Nanobody design against a bacterial putative DNA-binding protein

A glutamate projects from a short loop of the target, a putative DNA-binding protein from bacteria, with a glycine on one side and a proline on the other. Beside this loop, helices offer a surface of alanine, valine and leucine side chains edged by charged residues. The binder is a 115-residue nanobody.

Target sequence: MPPSTVAALAQLGADLAVARLRRKESLKTWAKRMGISVPTLLRLEAGEPSVSLGVLATALWLIGRDQALATLATPKEDRGALELDVRQAEDLGRARVRATTRAKMKKAAMRQTQPEGEAGP

Starting nanobody: QVQLVESGGGLVQAGGSLRLSCAASGFTSSSYNMYWYRQAPGKEREWVAAIFSKVDGTEYADSVKGRFTISRDNAKNTVYLQMNSLKPEDTAVYYCYVHADGRYWGQGTQVTVSA

In silico complex, binder last:
């Protein structure tokens, strides 16, 4: 895993432990409410990547933050996809210019899109 | 490089006390949850105590609650485990653990409690 991702999980795990402790819940009582073992909860709060997404989602639900999970990849905030859309619009514009030029000499007016390489987030 | 070095183990009579130290290097230990685990011969490694990074909070396994205290000295980048009222059942190798940019274990320190 990338180092920044490992660090982000450690921070998330530590924050989940804070949320539990502010609610005055022990590891034992919190694990019971989540339907998991104490060792699994320890791994979650340490930020270990082996913890299932379902366990993470349940922890967020208990603290009222499960909707934040649903918004992590909101399309409006995906800058990489927005940059791809701009490139596709530019390629379509170039394709339309080429098709218009051909239509003056011949009959060919079809929209084209041209995929380009992109840098992912 | 992240390193954890435990010390302070030894032989002690039942009812006695020991203080374990976990000296951390290569990272700021106060930025992470820190843990003590132990492993007795023929048994699986088990969690003993935790100290949390973002709130002054500690937590203990039921078997040690009230007898063991985890603490931190940020100036020395060191985590401690004060073990009081020791029992033969506490005999184990004690390990310090952190999950920072990876999972790191110390080499362990032996604690032996004689009857």
């Amino acid at each position: 895993m990338p180092p920044s991702t490992v660090a982000a999980l450690a921070q998330l795990g530590a924050d989940l432990a804070v949320a539990r402790l502010r609610r005055k819940e022990s590891l034992k009582t919190w694990a019971k409410r989540m339907g998991i073992s104490v060792p699994t909860l320890l791994r979650l709060e340490a930020g270990e990547p082996s913890v299932s997404l379902g366990v993470l989602a349940t922890a967020l639900w208990l603290i009222g933050r499960d909707q934040a999970l649903a918004t992590l990849a909101t399309p409006k905030e995906d800058r990489g996809a927005l940059e791809l859309d701009v490139r596709q619009a530019e390629d379509l514009g170039r394709a339309r210019v080429r098709a218009t030029t051909r239509a003056k000499m011949k009959k060919a007016a079809m929209r084209q899109t041209q995929p380009e390489g992109e840098a992912g987030p | 490089q992240v390193q954890l070095v435990e010390s302070g183990g030894g032989l002690v009579q039942a009812g006695g006390s020991l203080r374990l130290s976990c000296a951390a290097s290569g990272f700021t230990s106060s930025s992470y949850n820190m843990y003590w685990y132990r492993q007795a011969p023929g048994k699986e490694r088990e969690w003993v105590a935790a100290i949390f990074s973002k709130v002054d909070g500690t937590e203990y396994a039921d078997s040690v609650k009230g007898r063991f205290t985890i603490s931190r000295d940020n100036a020395k980048n060191t985590v401690y485990l004060q073990m009081n009222s020791l029992k033969p059942e506490d005999t184990a190798v004690y390990y310090c653990y952190v999950h920072a940019d990876g999972r790191y274990w110390g080499q362990g320190t032996q604690v032996t409690v004689s009857a």

All structures and outcomes here are computed, and none has been confirmed by experiment. Residues are numbered sequentially along each chain, without an antibody numbering scheme.

In the starting model, the binder's CDR3 meets the loop: Tyr97 and Arg103 engage that glutamate, Glu48, while His99 lies against target Ala46 and Gly47. CDR1 touches target Ala14, Glu45 and Ala46, CDR2 spans target residues from Asp15 to Lys28, and framework Trp47 rests on target Leu27 and Leu42. Each design is built on and compared with the current lead, which is initially the starting nanobody.

In the G57S variant, the binder's predicted hold on the target is essentially unchanged. Gly57 in CDR2 has no consistent partner, and serine only grazes target Leu21, apparently too lightly to matter. The mutation is not kept.

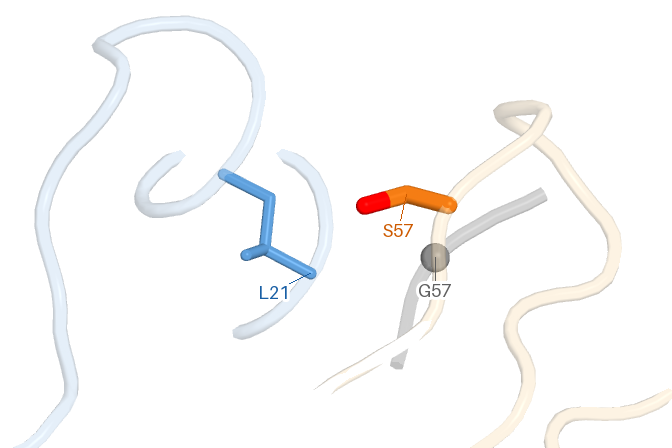
G57S beside target Leu21, with the old side chain in gray, the new one in orange and the target's residues in blue. These views use one predicted model apiece and draw its polar contacts as dashes; the description keeps to bonds found in a majority of the models.

Consider V55K, which tends to leave predicted binding alone. This CDR2 position gives up its contact with target Val18 and brings a positive charge near target Arg22. Elsewhere, binder Tyr35 gains a hydrogen bond to the backbone of target Leu42 and binder Trp47 reaches target Val38, while binder His99 loses most of its contacts. The gains and losses may cancel, and valine stays.

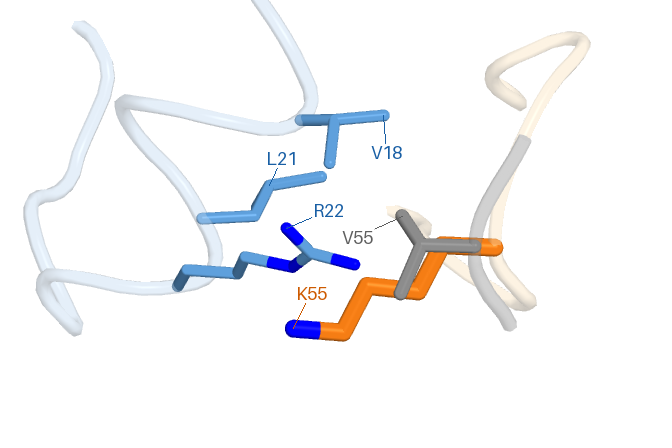
V55K with target Val18, Leu21 and Arg22.

N33Y/Y35F appears detrimental to modelled binding and is dropped. In the current lead's CDR1, Asn33 touches target Ala14 and hydrogen bonds to the backbone of target Glu45, while Tyr35 rests on target Ala46. The variant cannot be placed reliably on the target. A bulky ring at position 33 may not fit, but its effect cannot be separated from the loss of the hydroxyl at 35.

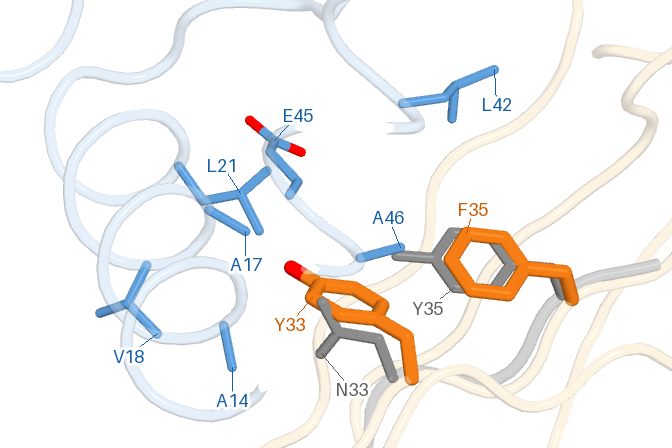
N33Y/Y35F laid onto the earlier pose, near target Ala14, Leu42, Glu45 and Ala46.

In the F52G variant, the binder's hold is predicted to be weaker. Phe52 in CDR2 covers target Ala17 and Leu21, and without it the model finds no dependable arrangement. Glycine probably leaves this nonpolar patch uncovered and may also loosen the loop, so phenylalanine stays.

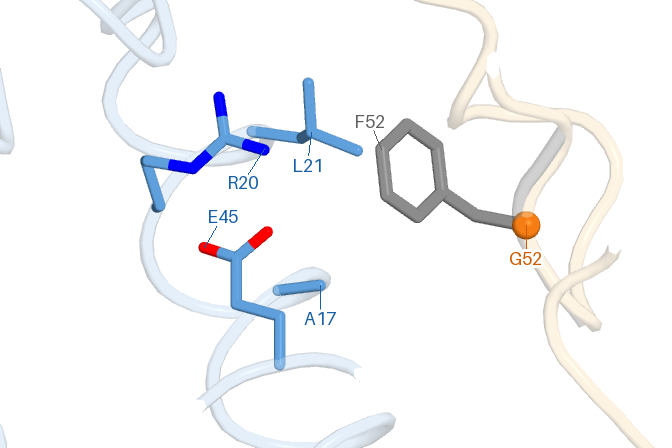
F52G laid onto the earlier pose, with target Ala17, Arg20, Leu21 and Glu45.

Consider H99Y, which improves predicted binding greatly and becomes the current lead. His99 hydrogen bonds to the backbone of target Ala46 and Gly47. Tyrosine gives up those bonds and lies along target Gly47, Glu48 and Pro49, where exposed glycine backbone and a proline ring plausibly suit a larger aromatic face.

Binder Tyr35 also gains a hydrogen bond to the backbone of target Leu42, and binder Trp47 reaches target Val38. Binder Arg103 keeps its salt bridge to target Glu48 but lies less snugly against it, near target Arg43. Similar shifts accompany V55K without a net benefit, which points to the new ring as the main cause.

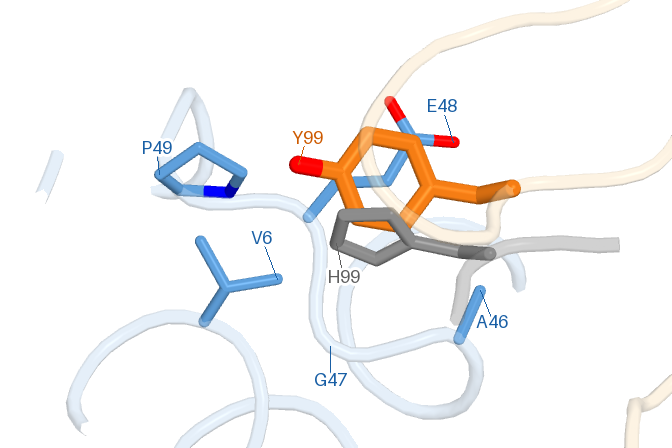
H99Y with target Val6, Ala46, Gly47, Glu48 and Pro49.

Y99L appears highly detrimental to computed binding. The contacts of binder Tyr99 with the target loop give way to an uncertain placement of the whole nanobody. Leucine is nonpolar but branched, so hydrophobicity alone seems a poor substitute for a flat ring. Tyrosine stays.

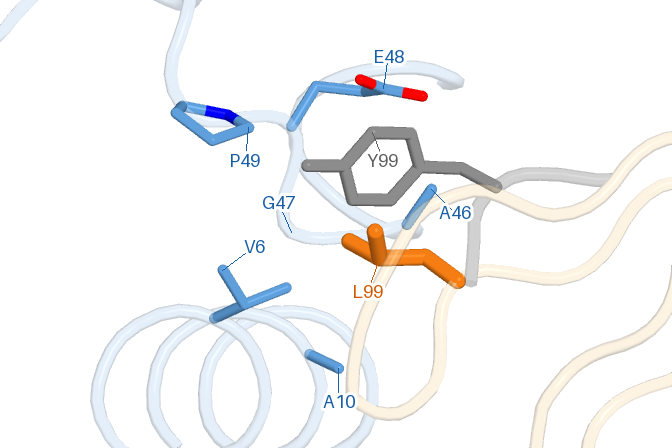
Y99L beside the target stretch from Ala46 to Pro49.

In the Y35I/E59R variant, the modelled hold is far weaker, and no reliable complex emerges. Isoleucine cannot make the hydrogen bond from binder Tyr35 to the backbone of target Leu42. Arginine reverses the charge of binder Glu59, which pairs with target Arg20 and hydrogen bonds to the backbone of target Leu27. Either change could be responsible, and neither is kept.

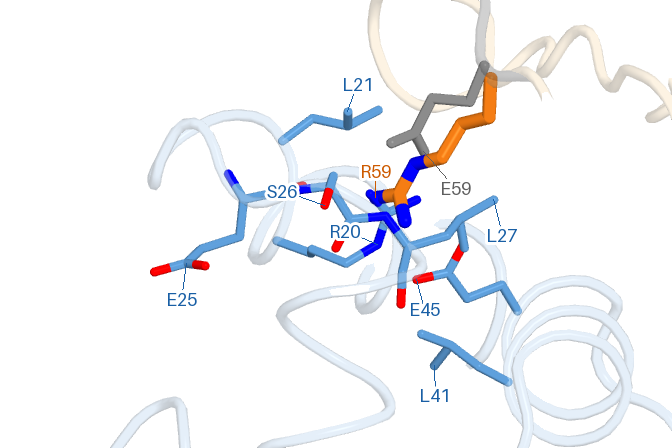
E59R laid onto the earlier pose, near target Arg20, Ser26 and Leu27.

Consider V55T/E59D, which tends to improve predicted binding. Binder Val55, which touches target Leu21 in the current lead, becomes a threonine resting on target Val18. The shorter Asp59 loses the salt bridge to target Arg20 but keeps its contacts with target Ser26 and Leu27, including the backbone hydrogen bond. Binder Phe52 now reaches Leu27 too.

A shorter acid may let CDR2 settle closer, although neither mutation is tested alone. Both are carried forward.

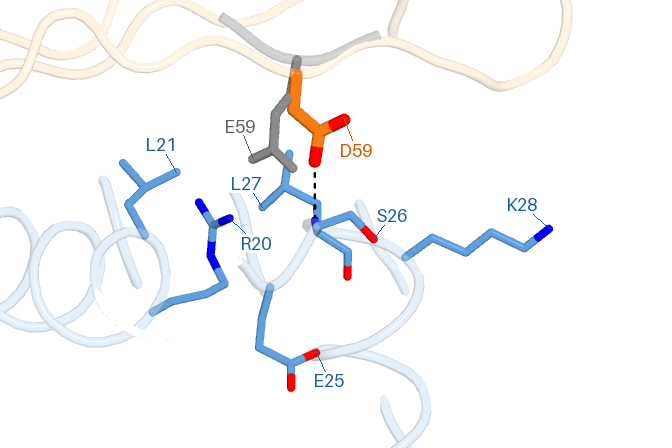
E59D with target Arg20, Ser26, Leu27 and Lys28.

K54R/R103N appears strongly detrimental to predicted binding and is set aside. Arg54 in CDR2 reproduces the lysine's contacts with target Ala14 and Val18 and its salt bridge to target Asp15. In CDR3, Asn103 only brushes target Glu48, where arginine makes a salt bridge and also hydrogen bonds to target Ser50. The contacts suggest position 103 as the source of the loss, without isolating it. A new salt bridge from binder Asp59 to target Arg20 does not compensate.

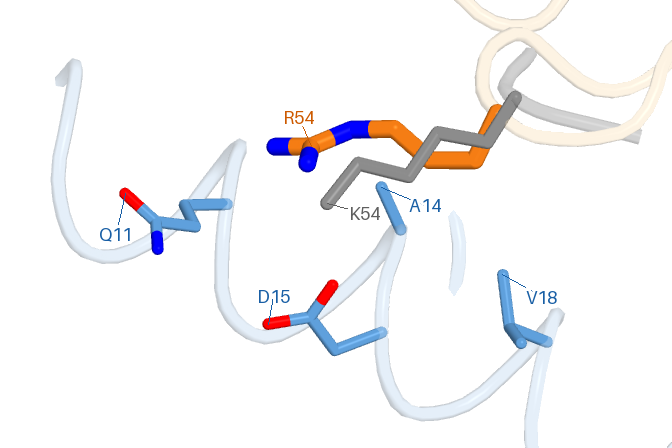
K54R with target Gln11, Ala14, Asp15 and Val18.

In the Y99K/R103V variant, the binder's expected hold is much weaker, and its position becomes uncertain. The pair removes both the ring lying on the target loop and the arginine paired with target Glu48. Lysine might in principle pair with that glutamate, but nothing suggests that it takes over the role. The current lead stands.

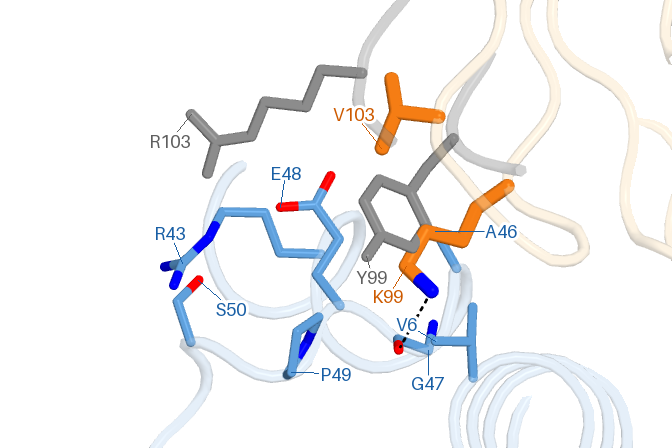
Y99K/R103V with target Arg43, Gly47, Glu48, Pro49 and Ser50.

Consider G57A, which tends to improve modelled binding and is carried forward. Binder Gly57 now just skims target Leu21, and alanine's methyl group makes a proper nonpolar contact with it. Binder Phe52 shifts from target Leu21 to Ala17, while binder Thr55 leaves target Val18. The methyl probably fills a small gap, and replacing glycine may also steady CDR2.

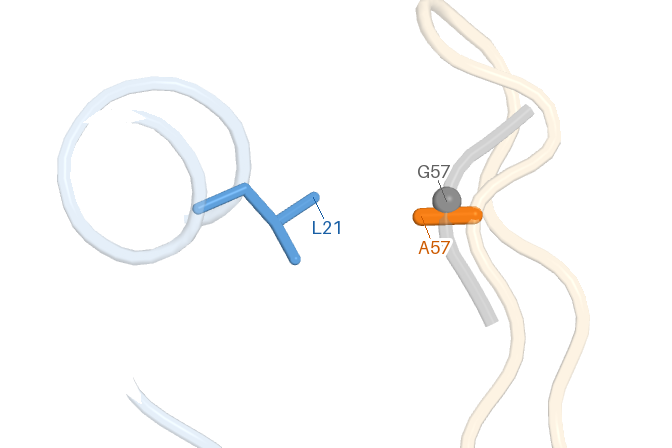
G57A beside target Leu21.

N33K/R103Q appears very harmful to computed binding, and the model yields no trustworthy complex. Lysine replaces the compact binder Asn33, which hydrogen bonds to the backbone of target Glu45, and glutamine lacks the charge that binder Arg103 offers target Glu48. Both losses could contribute, and both original residues stay.

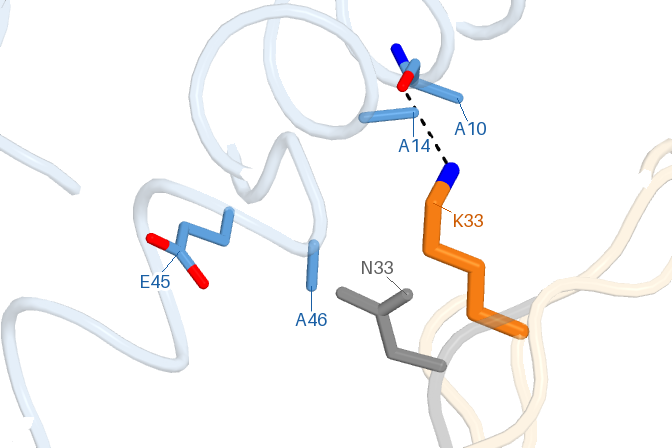
N33K with target Ala10, Ala14, Glu45 and Ala46.

In the D59N/Y97V variant, the predicted hold is far weaker, with no well-defined placement. Valine cannot supply the hydrogen bond from Tyr97 in CDR3 to target Glu48. Asparagine could still bond to the backbone of target Leu27, though perhaps less strongly than the binder's charged Asp59. The share of each mutation is unknown, and the pair is dropped.

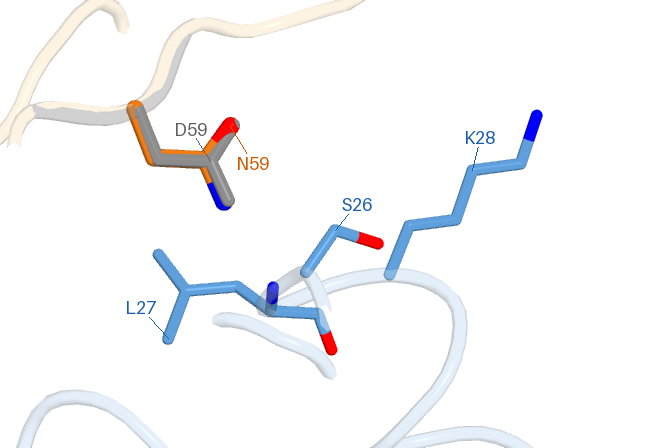
D59N laid onto the earlier pose, with target Ser26, Leu27 and Lys28.

Consider R103H, which worsens predicted binding sharply and is not kept. Histidine still lies against target Glu48 but makes neither the salt bridge to it nor the hydrogen bond to target Ser50. Binder Tyr35 also loses contact with target Ala46. This design isolates position 103 and suggests that arginine's reach and charge outweigh any repulsion from nearby target Arg43.

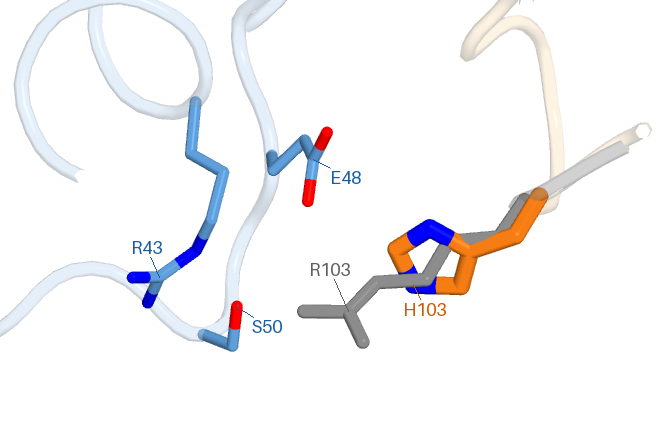
R103H with target Arg43, Glu48 and Ser50.

Y99F appears inconsequential for modelled binding. Phenylalanine covers target Gly47, Glu48 and Pro49 just as tyrosine does. Together with the histidine and leucine results, this suggests that the six-membered aromatic ring matters and the hydroxyl is dispensable. The current lead keeps Tyr99.

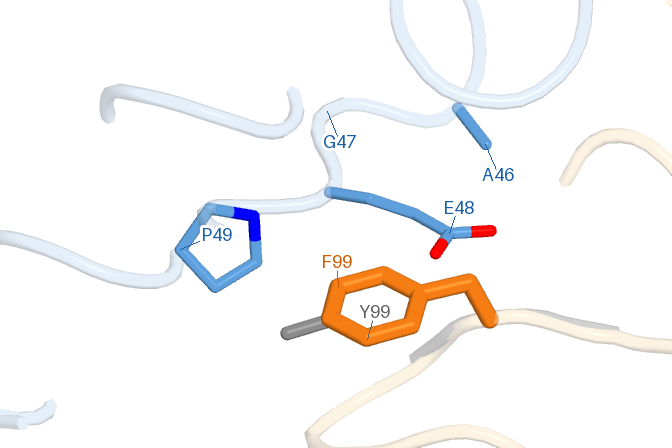
Y99F with target Ala46, Gly47, Glu48 and Pro49.

In the A57S variant, the binder's computed hold is weaker, so alanine stays. Both side chains touch target Leu21, and the contacts alone do not explain the difference. A hydroxyl is plausibly a poorer neighbor for leucine, which fits serine's earlier failure to improve on glycine.

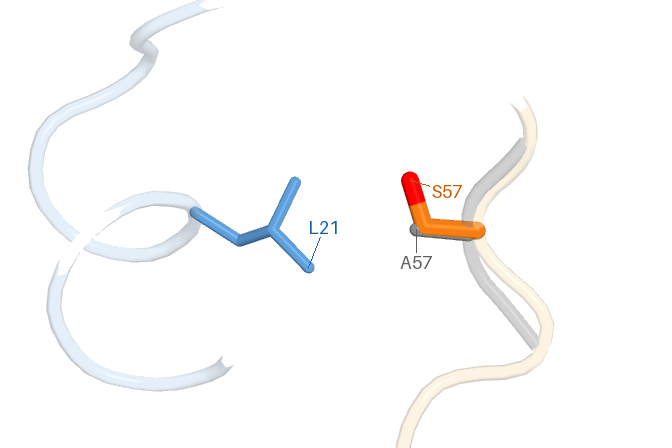
A57S beside target Leu21.

Consider D59W, which is predicted to worsen binding greatly. Binder Asp59 sits against target Leu27 and hydrogen bonds to its backbone, whereas the tryptophan variant has no reliable placement. The indole probably crowds this spot and cannot accept a hydrogen bond as a carboxylate does. Aspartate stays.

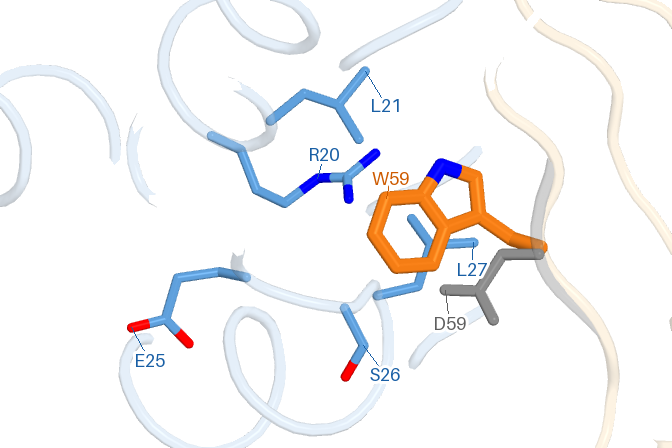
D59W laid onto the earlier pose, near target Arg20, Ser26 and Leu27.

The best design overall is V55T/G57A/E59D/H99Y. It is predicted to bind far better than the starting nanobody, and its interface is modelled with confidence.

Final nanobody: QVQLVESGGGLVQAGGSLRLSCAASGFTSSSYNMYWYRQAPGKEREWVAAIFSKTDATDYADSVKGRFTISRDNAKNTVYLQMNSLKPEDTAVYYCYVYADGRYWGQGTQVTVSA

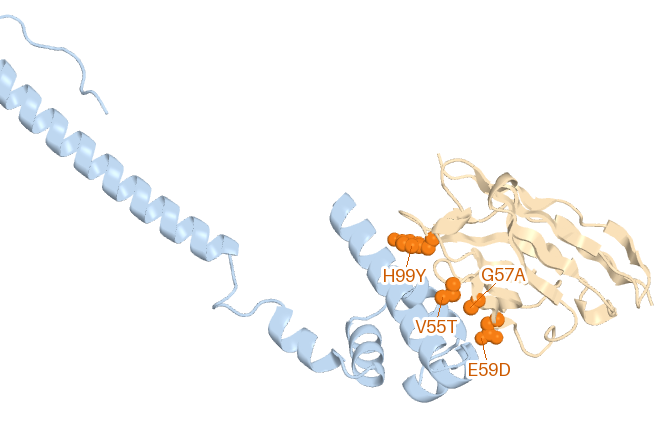
The whole final complex, with the target in pale blue, the binder in pale orange and the side chains that differ from the start as orange spheres.

The predictions favor, above all, a CDR3 that fits the target loop from Gly47 to Ser50. Binder position 99 does best with tyrosine or phenylalanine lying along the loop, and position 103 with an arginine that reaches target Glu48 and Ser50. Binder Tyr97 adds a hydrogen bond to Glu48, although its importance is tested only in a pair.

In CDR2, the predictions favor phenylalanine at 52 over the target's nonpolar surface and alanine at 57 against target Leu21. Aspartate at 59, bonded to the backbone of target Leu27, is favored together with threonine at 55, which rests on target Leu21 in the final model. A salt bridge to target Arg20 seems optional. The binder's Asn33 and Tyr35 bond to the target backbone and its Lys54 pairs with target Asp15, but none is mutated alone. Binder Trp47, on target Leu27, Val38 and Leu42, and binder Asp62, paired with target Lys28, remain untested.

The single mutations argue against leucine at 99, histidine at 103, glycine at 52, serine at 57 and tryptophan at 59. The paired ones counsel caution about reversing the charge at 59 or removing the hydrogen-bonding groups at 33, 35 and 97.